Mutations in a minibinder against an SCP2 sterol-binding domain protein

The starting design is a 76-residue minibinder that lies against its target, an SCP2 sterol-binding domain-containing protein from an Actinomycetes bacterium, using a strand, a long loop and a helix. All structures and effects described here are predictions from a model, and none has been checked by experiment.

Target sequence: MGGLNMPEFPTEDWFQAYVEAINASEEYAEFAATWEGDVVIQIDAEPDKGVTEDVHGLLDLWHGGCRGGGIVDEERAAAAEFAVRAPYSRWKDVIHGDLEPIKGLVQGKLRVRGDLPKILRYVKGTQELAYIAGQVDTTFPDES

Starting design: SEYFNITVYDAKQKDGDPLEPKDDDDEPIRGLQNLDEDKTEGKSDEELIQEVREILAKYYGVSESKVDISIEEVDD

Predicted starting complex, target first:
Amino acid sequence: MGGLNMPEFPTEDWFQAYVEAINASEEYAEFAATWEGDVVIQIDAEPDKGVTEDVHGLLDLWHGGCRGGGIVDEERAAAAEFAVRAPYSRWKDVIHGDLEPIKGLVQGKLRVRGDLPKILRYVKGTQELAYIAGQVDTTFPDES
Amino acid sequence: SEYFNITVYDAKQKDGDPLEPKDDDDEPIRGLQNLDEDKTEGKSDEELIQEVREILAKYYGVSESKVDISIEEVDD
């Protein structure tokens, strides 16, 4: 139930809280009911903000839920069907609700490896994933 | 690895710099927020990308020829 008290983005605990939140969302289950394909959230390091290494957060998204996830190494990340890549601060903007994720994609602030047309067929699901991330009680290394 | 990029130019910025809107980044682009599996069923990838190009051109107030959707090699 709330076993992860204000996890720090982008830690393993944060991704576990995010997976749990995704699986609790009836809206995501509806919007992404047919989605098949794991997605890596690739977070480029910003050492001056306390993120000293790139982080690859895997989400095993499947049929309106997430079958698991967490931080993976580069080899596993490269094997994922999709990756969405941006610097840490862009991801922080998404979580705060300051960057709409589809607008971020079309403005080049978030970059996609994989079948972009497929992602564009799931705009509601993508927007819901960003909304859910903003609902996780999150701390940030550069906002202590 | 190859990443998809979408770039919008005005008539004077064909040199690769994107046209940045003045509006708040948190506001969805009208038209794109309605794309979903139902609305895109039966459309080819090419038809979908063309629809997205049309939506972006309208949003930015430019011709469709200023909306470039491309694949860019990015160092991993």

The binder's first strand pairs with the target backbone at Val112, placing binder Tyr3, Phe4 and Ile6 on the surrounding surface. The loop runs past target Lys103, Val123 and Lys124, and the helix lies over target Val106 and Pro117, with binder Asp45 forming a salt bridge to target Arg121. Below, residues numbered above 76 belong to the target, and the rest to the binder unless stated otherwise. Each trial mutates the best design so far, called the incumbent, and is compared with it.

Following E2Y in trial 1, the target is predicted to be bound about as well as by the incumbent. On the first strand, Glu2 only grazes target Val112 and Arg113, and tyrosine adds just a light touch on Gly114. Elsewhere, the Asp76 salt bridge to Arg85 is lost. The position seems too peripheral for a ring to matter, and the mutation is not kept.

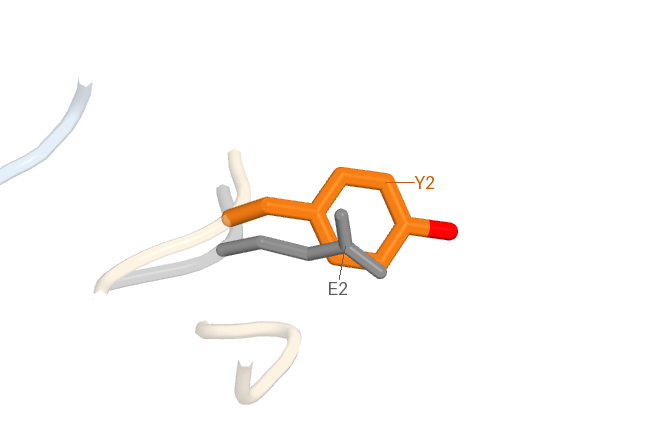
E2Y, with no target residue near enough to draw; close-ups show old side chains in gray, new ones in orange and target residues in blue. Each close-up shows one of several predicted models, with close polar atoms joined by dashes; some don't hold up in repeat predictions, and the text doesn't count them.

In trial 2, with F4D/E72K, predicted binding stays about level. Aspartate gives up the contact of Phe4 with target Gly114 but still meets Leu116 and keeps the backbone hydrogen bond to Val112. On the second strand, Lys72 loses the salt bridge that glutamate made with Arg111. The strand pairing evidently survives without a ring, and that salt bridge appears dispensable. Neither mutation is kept.

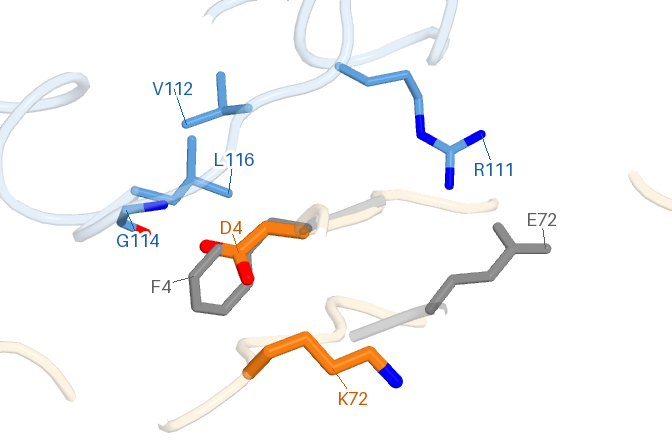
F4D/E72K with target Arg111, Val112, Gly114 and Leu116.

Trial 3 tests mutant L32Q/E37D/D45H, and modelled binding is greatly diminished. In the incumbent's loop, Leu32 rests on target Ile102 and Glu37 hydrogen-bonds to target Thr34 and Tyr122, while Asp45 in the helix pairs with Arg121. The mutant cannot be placed reliably. Losing either a hydrophobic contact or a charge pair could be responsible, and all three mutations are dropped.

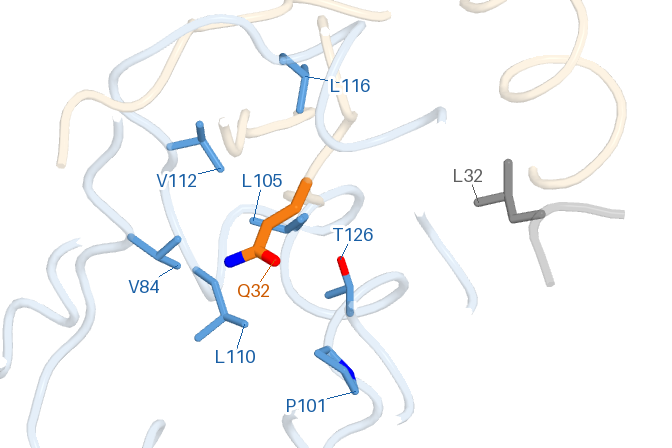
L32Q on the earlier pose, with target residues including Pro101, Leu105 and Leu116.

In this model, L35Q (trial 4) appears to leave the binder worse at binding the target. Leu35 in the loop lies against target Val123, whereas glutamine only brushes target Glu30. The binder shifts, gaining contacts through Ile6 but losing those of Glu27 and Ile29 with Lys103. This single change suggests that a nonpolar side chain here helps seat the loop. Leucine stays.

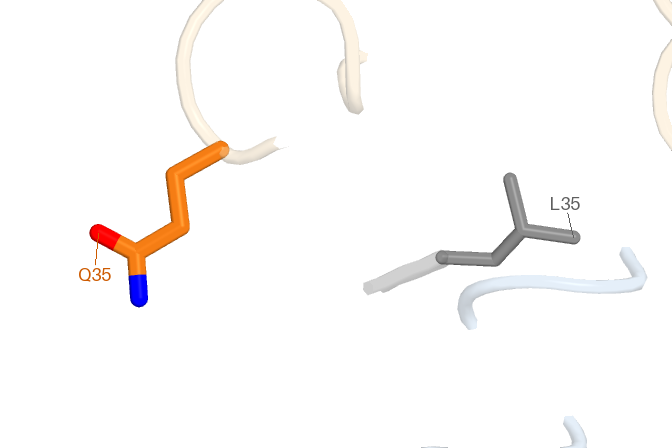
L35Q, with the old binder overlaid on the new pose and no target residue in range.

Following Q33F/D36E in trial 5, the target is expected to be bound far more weakly than by the incumbent. Loop residue Gln33 skims target Val123, Lys124 and Gln127, and Asp36 forms a salt bridge with Lys124. Glutamate preserves the charge, so the bulky phenylalanine is a plausible cause, but the model gives no dependable placement to check. The pair is discarded.

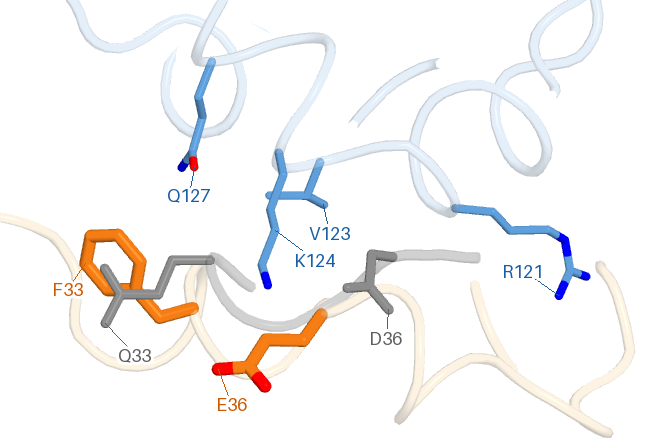
Q33F/D36E with target Arg121, Val123, Lys124 and Gln127.

In trial 6, with E37K/V52F, predicted binding goes up. Lys37 loses the hydrogen bonds of glutamate to target Thr34 and Tyr122, but still lies against Tyr122 and keeps the backbone bond to Arg121. In the helix, Val52 scarcely reaches Leu120, while phenylalanine presses against both Leu120 and Val106. Better filling of this hydrophobic surface is a likely explanation, although neither mutation is tested alone. Both enter the incumbent.

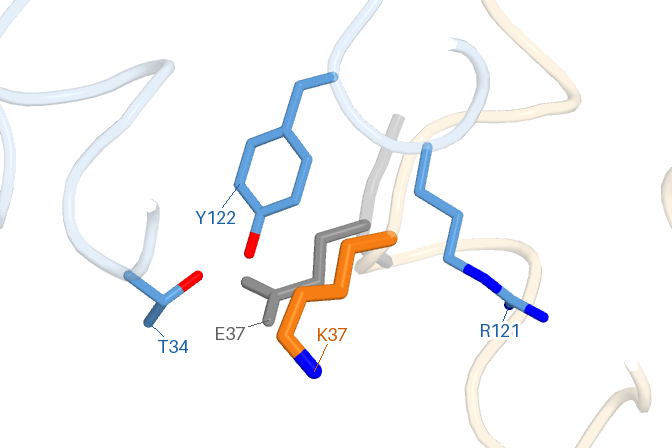
E37K with target Thr34, Arg121 and Tyr122.

Trial 7 tests mutant F4W, and modelled binding is enhanced. Tryptophan retains the strand pairing and the contacts of phenylalanine with target Val112 and Leu116, and adds a hydrogen bond to the Gly114 backbone. Ile49 now reaches Leu116 and Phe52 reaches Ile102, though Asp36 and Thr40 lose hydrogen bonds. The indole may suit this site by combining a broad nonpolar face with a hydrogen-bond donor. Trp4 is carried forward.

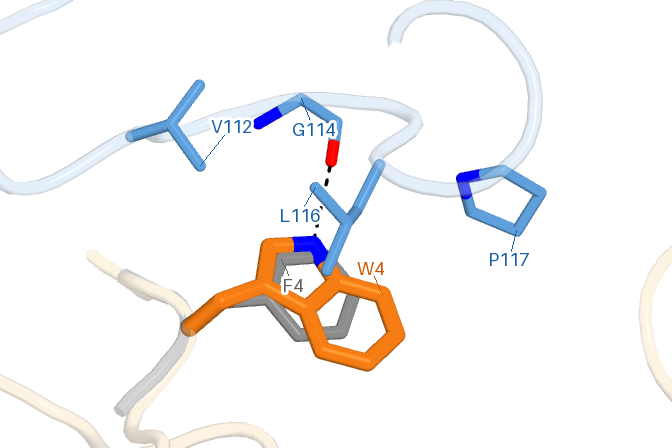
F4W with target Val112, Gly114, Leu116 and Pro117.

In this model, L35E/Y60F (trial 8) appears to leave the binder much worse at binding the target. Beforehand, Leu35 sits against target Leu120 and Val123, and Tyr60 against Val106; afterwards, the binder's position is uncertain. A carboxylate on a hydrophobic patch would be costly, consistent with L35Q, but removing the Tyr60 hydroxyl may also contribute. The incumbent stands.

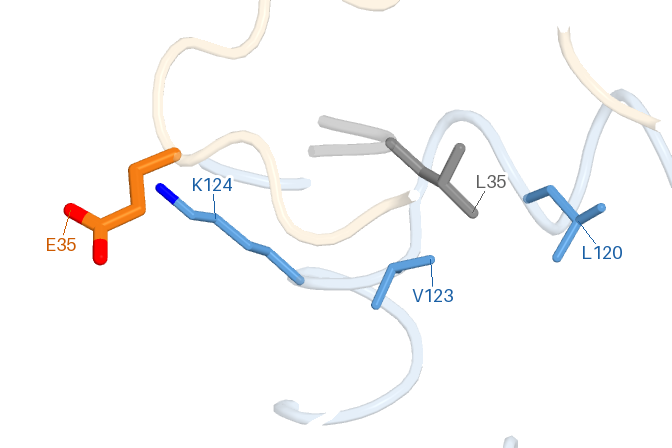
L35E on the earlier pose, with target Leu120, Val123 and Lys124.

Following E2Y/D26N/L48V in trial 9, the target is predicted to be bound better than by the incumbent. Tyr2 again makes only glancing contact, and the smaller Val48 in the helix meets target Pro117, Leu120 and Arg121, as leucine did. In the loop, Asp26 sat near the equally negative Asp98, against which neutral asparagine now rests. Relief of repulsion is a reasonable inference, though D26N is not isolated. All three mutations are kept.

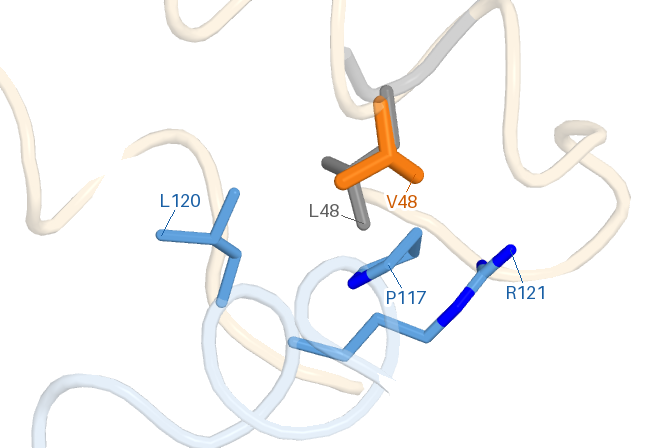
L48V with target Pro117, Leu120 and Arg121.

In trial 10, with Y3R/K43Q/Y60S, predicted binding falls sharply. Tyr3 had been lying against target Arg85, Arg111, Val112 and Arg113, Lys43 had a backbone hydrogen bond to Arg121, and Tyr60 touched Val106. No trustworthy complex emerges. An arginine among arginines is probably repelled, and serine offers little hydrophobic surface, but these effects cannot be separated. The mutations are dropped.

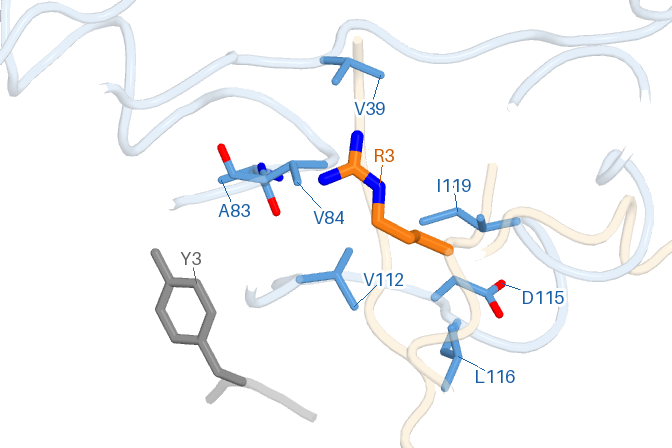
Y3R on the earlier pose, with target residues including Ala83, Val84 and Val112.

Trial 11 tests mutant Y2Q/I6E, and modelled binding is severely diminished. Gln2 merely brushes target Glu74. Ile6 had covered Leu105 and Val106, but glutamate instead forms a salt bridge with Arg111 as the binder shifts and Trp4 loses its backbone pairing with Val112. The new charge seems to pull the strand out of register, and the mutant is set aside.

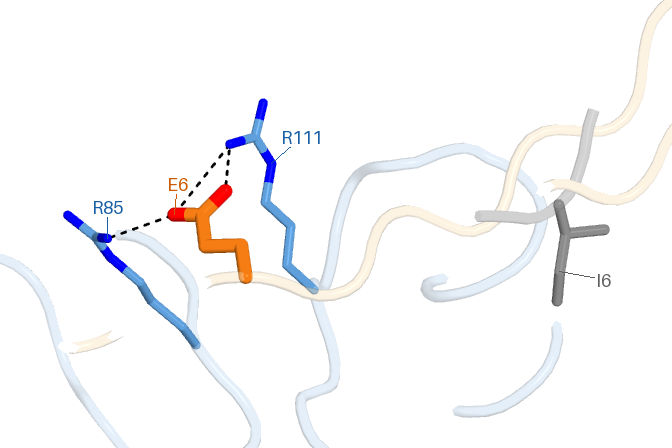
I6E with target Arg85 and Arg111, the old binder overlaid on the new pose.

In this model, I6T/L35V (trial 12) appears to leave the binder worse at binding the target. Thr6 keeps the contact with target Val106 but not Leu105, while Val35 still meets Leu120. Asp36 gains hydrogen bonds to the backbone of Val123 and Lys124, evidently without compensating. Both mutations reduce nonpolar bulk, which may explain the decline, and neither is kept.

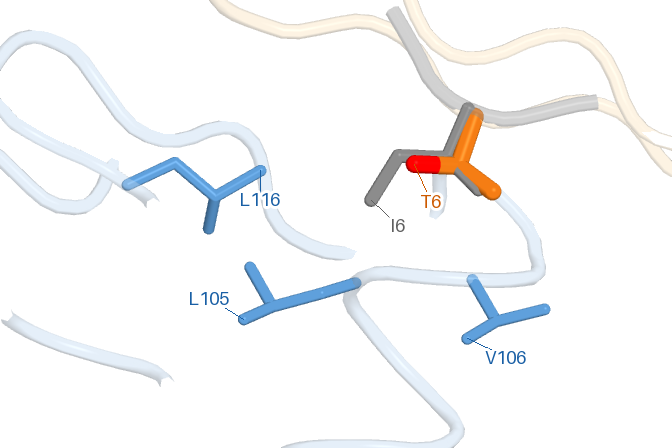
I6T with target Leu105, Val106 and Leu116.

Following D24Y/D45M/F52Y in trial 13, the target is expected to be bound far less well than by the incumbent. There, loop residue Asp24 lightly touches target Lys103, Asp45 pairs with Arg121, and Phe52 lies against Ile102 and Leu120. The mutant has no reliable binding position. It removes a salt bridge and brings a hydroxyl to a hydrophobic surface, either of which could be costly. The incumbent is unchanged.

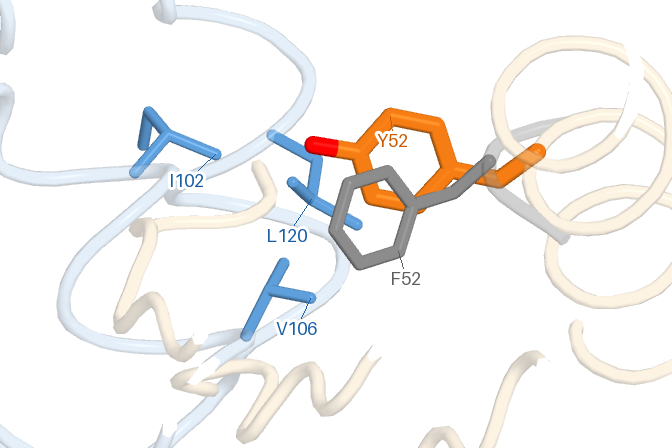
F52Y on the earlier pose, with target Ile102, Val106 and Leu120.

In trial 14, with Q13D/D17E, predicted binding goes up. Neither loop position touches the target consistently, before or after, and the only contact change is that Tyr60 leaves Val106. The contacts do not explain the gain. Both mutations join the incumbent.

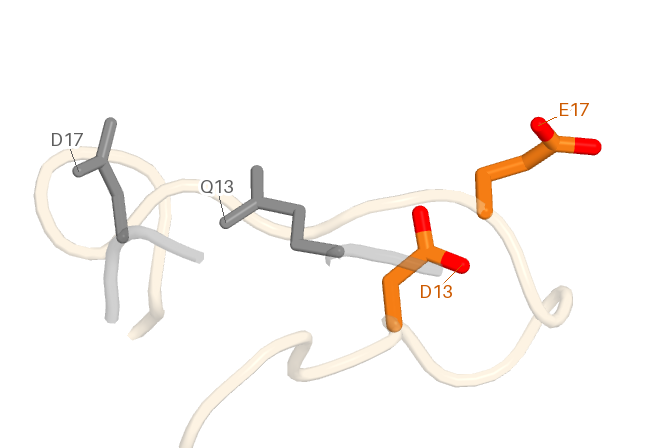
Q13D/D17E, with the old binder overlaid on the new pose and no target residue in range.

Trial 15 tests mutant P21V/F52Y, and modelled binding is greatly diminished. Loop residue Pro21 had only grazed target Gln107, while Phe52 rested on Ile102 and Leu120. The model again cannot settle on a placement. Tyr52 is shared with trial 13, which points toward its hydroxyl, although losing proline could also loosen the loop. Both mutations are discarded.

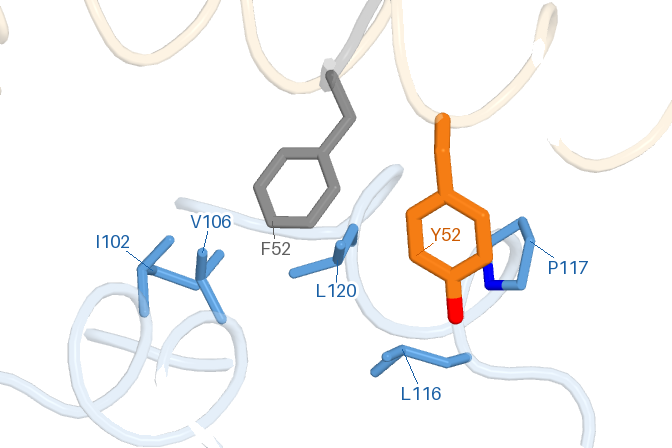
F52Y with target Ile102, Val106, Leu116, Pro117 and Leu120.

In this model, W4Q/D76Y (trial 16) appears to leave the binder worse at binding the target. Glutamine reproduces the contacts of tryptophan with target Val112, Gly114 and Leu116, though with a smaller side chain. Terminal Tyr76 loses the salt bridge of aspartate to Arg85, and that of Asp24 to Lys103 also disappears. Reduced burial or the lost charge pairs could be responsible. Neither mutation is kept.

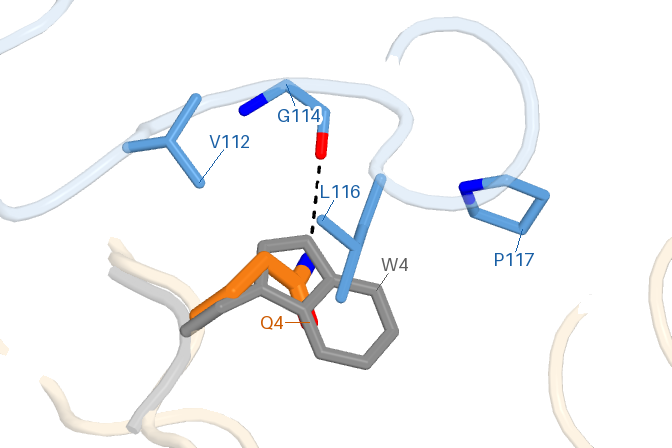
W4Q with target Val112, Gly114, Leu116 and Pro117.

Following W4F/D25E in trial 17, the target is predicted to be bound about as well as by the incumbent. The binder, however, sits differently. Phe4 retains only the contact with target Leu116, and Glu25 in the loop loses the hydrogen bond and salt bridge that aspartate made with Lys103. With the pose changed, the tie says little about either residue in the original arrangement. Trp4 and Asp25 remain.

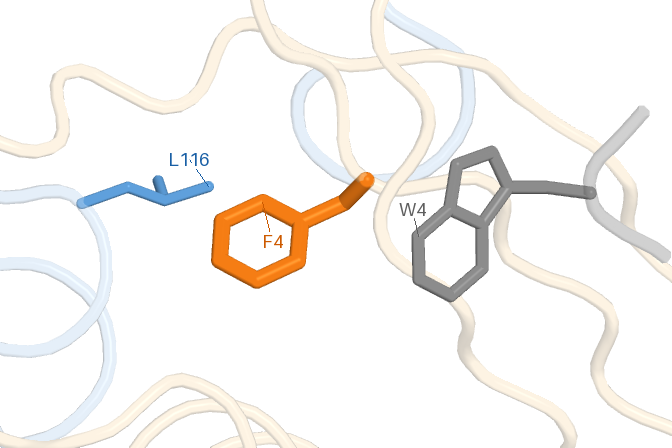
W4F with target Leu116, the old binder overlaid on the new pose.

In trial 18, with L19I/D36T, predicted binding goes up. Loop position 19 stays clear of the target, and Thr36 rests against target Lys124 as aspartate did. Neighboring Leu35 gains both side-chain contact and a backbone hydrogen bond with Val123, and Asp24 gains a hydrogen bond to Gln107. Threonine may help the loop settle, but an indirect effect of Ile19 is possible. Both mutations are carried forward.

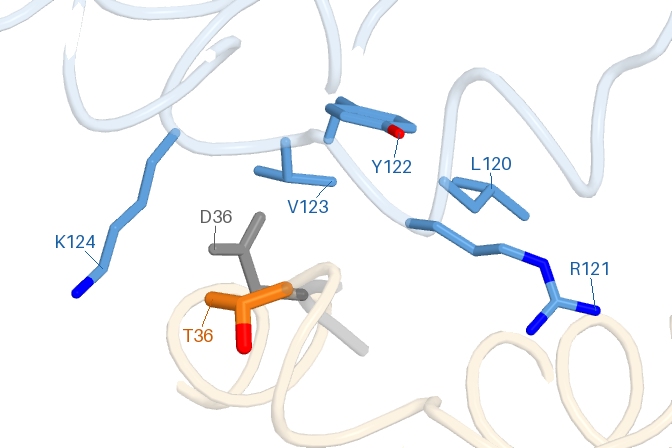
D36T with target Leu120, Arg121, Tyr122, Val123 and Lys124.

Trial 19 tests mutant K22M, and modelled binding is essentially preserved. Lysine and methionine make the same backbone hydrogen bond from the loop to target Lys109, which probably explains why the side chain matters little. The mutation is not kept.

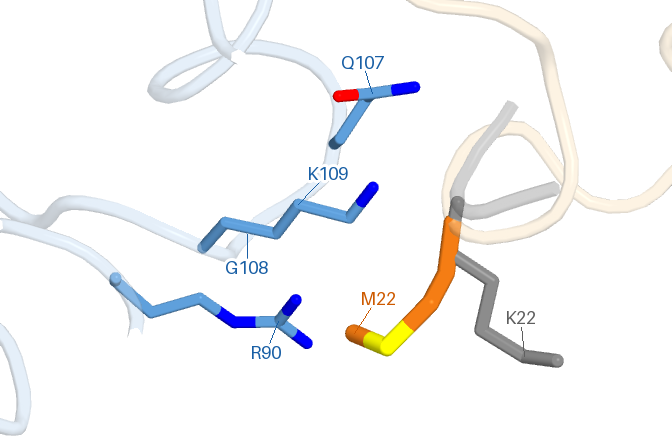
K22M with target Arg90, Gln107, Gly108 and Lys109.

The best design overall is the incumbent from trial 18, carrying E2Y/F4W/Q13D/D17E/L19I/D26N/D36T/E37K/L48V/V52F. It is predicted to bind far better than the starting design, and its interface is modelled with confidence.

Final design: SYYWNITVYDAKDKDGEPIEPKDDDNEPIRGLQNLTKDKTEGKSDEEVIQEFREILAKYYGVSESKVDISIEEVDD

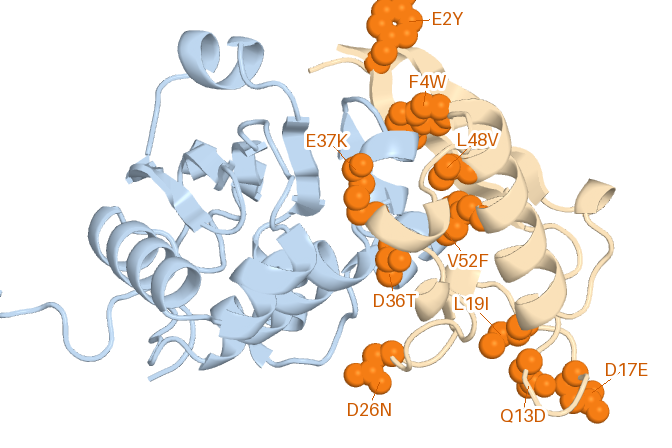
The final complex, with the target in pale blue, the binder in pale orange and side chains that differ from the start as orange spheres.

The predictions favor a binder that pairs a strand with target Val112 and covers the hydrophobic surface formed by Ile102, Leu105, Val106, Leu116, Leu120 and Val123. The clearest single-mutation evidence supports tryptophan at binder position 4, though other residues can maintain the pairing, and leucine at 35. Combined mutations also point to isoleucine at 6, phenylalanine at 52 and tyrosine at 3, against the target's arginines. Around this core, the favored design places Asp24 and Asp25 near Lys103, Asp45 near Arg121 and neutral Asn26 beside Asp98, with Thr36 and Lys37 along the target's Arg121 to Lys124 stretch. Positions 2 and 22 appear tolerant of the substitutions tried alone. The predictions argue against polar or charged side chains at 6 and 35 and, less directly, against tyrosine at 52, arginine at 3 and removal of the charge at 45.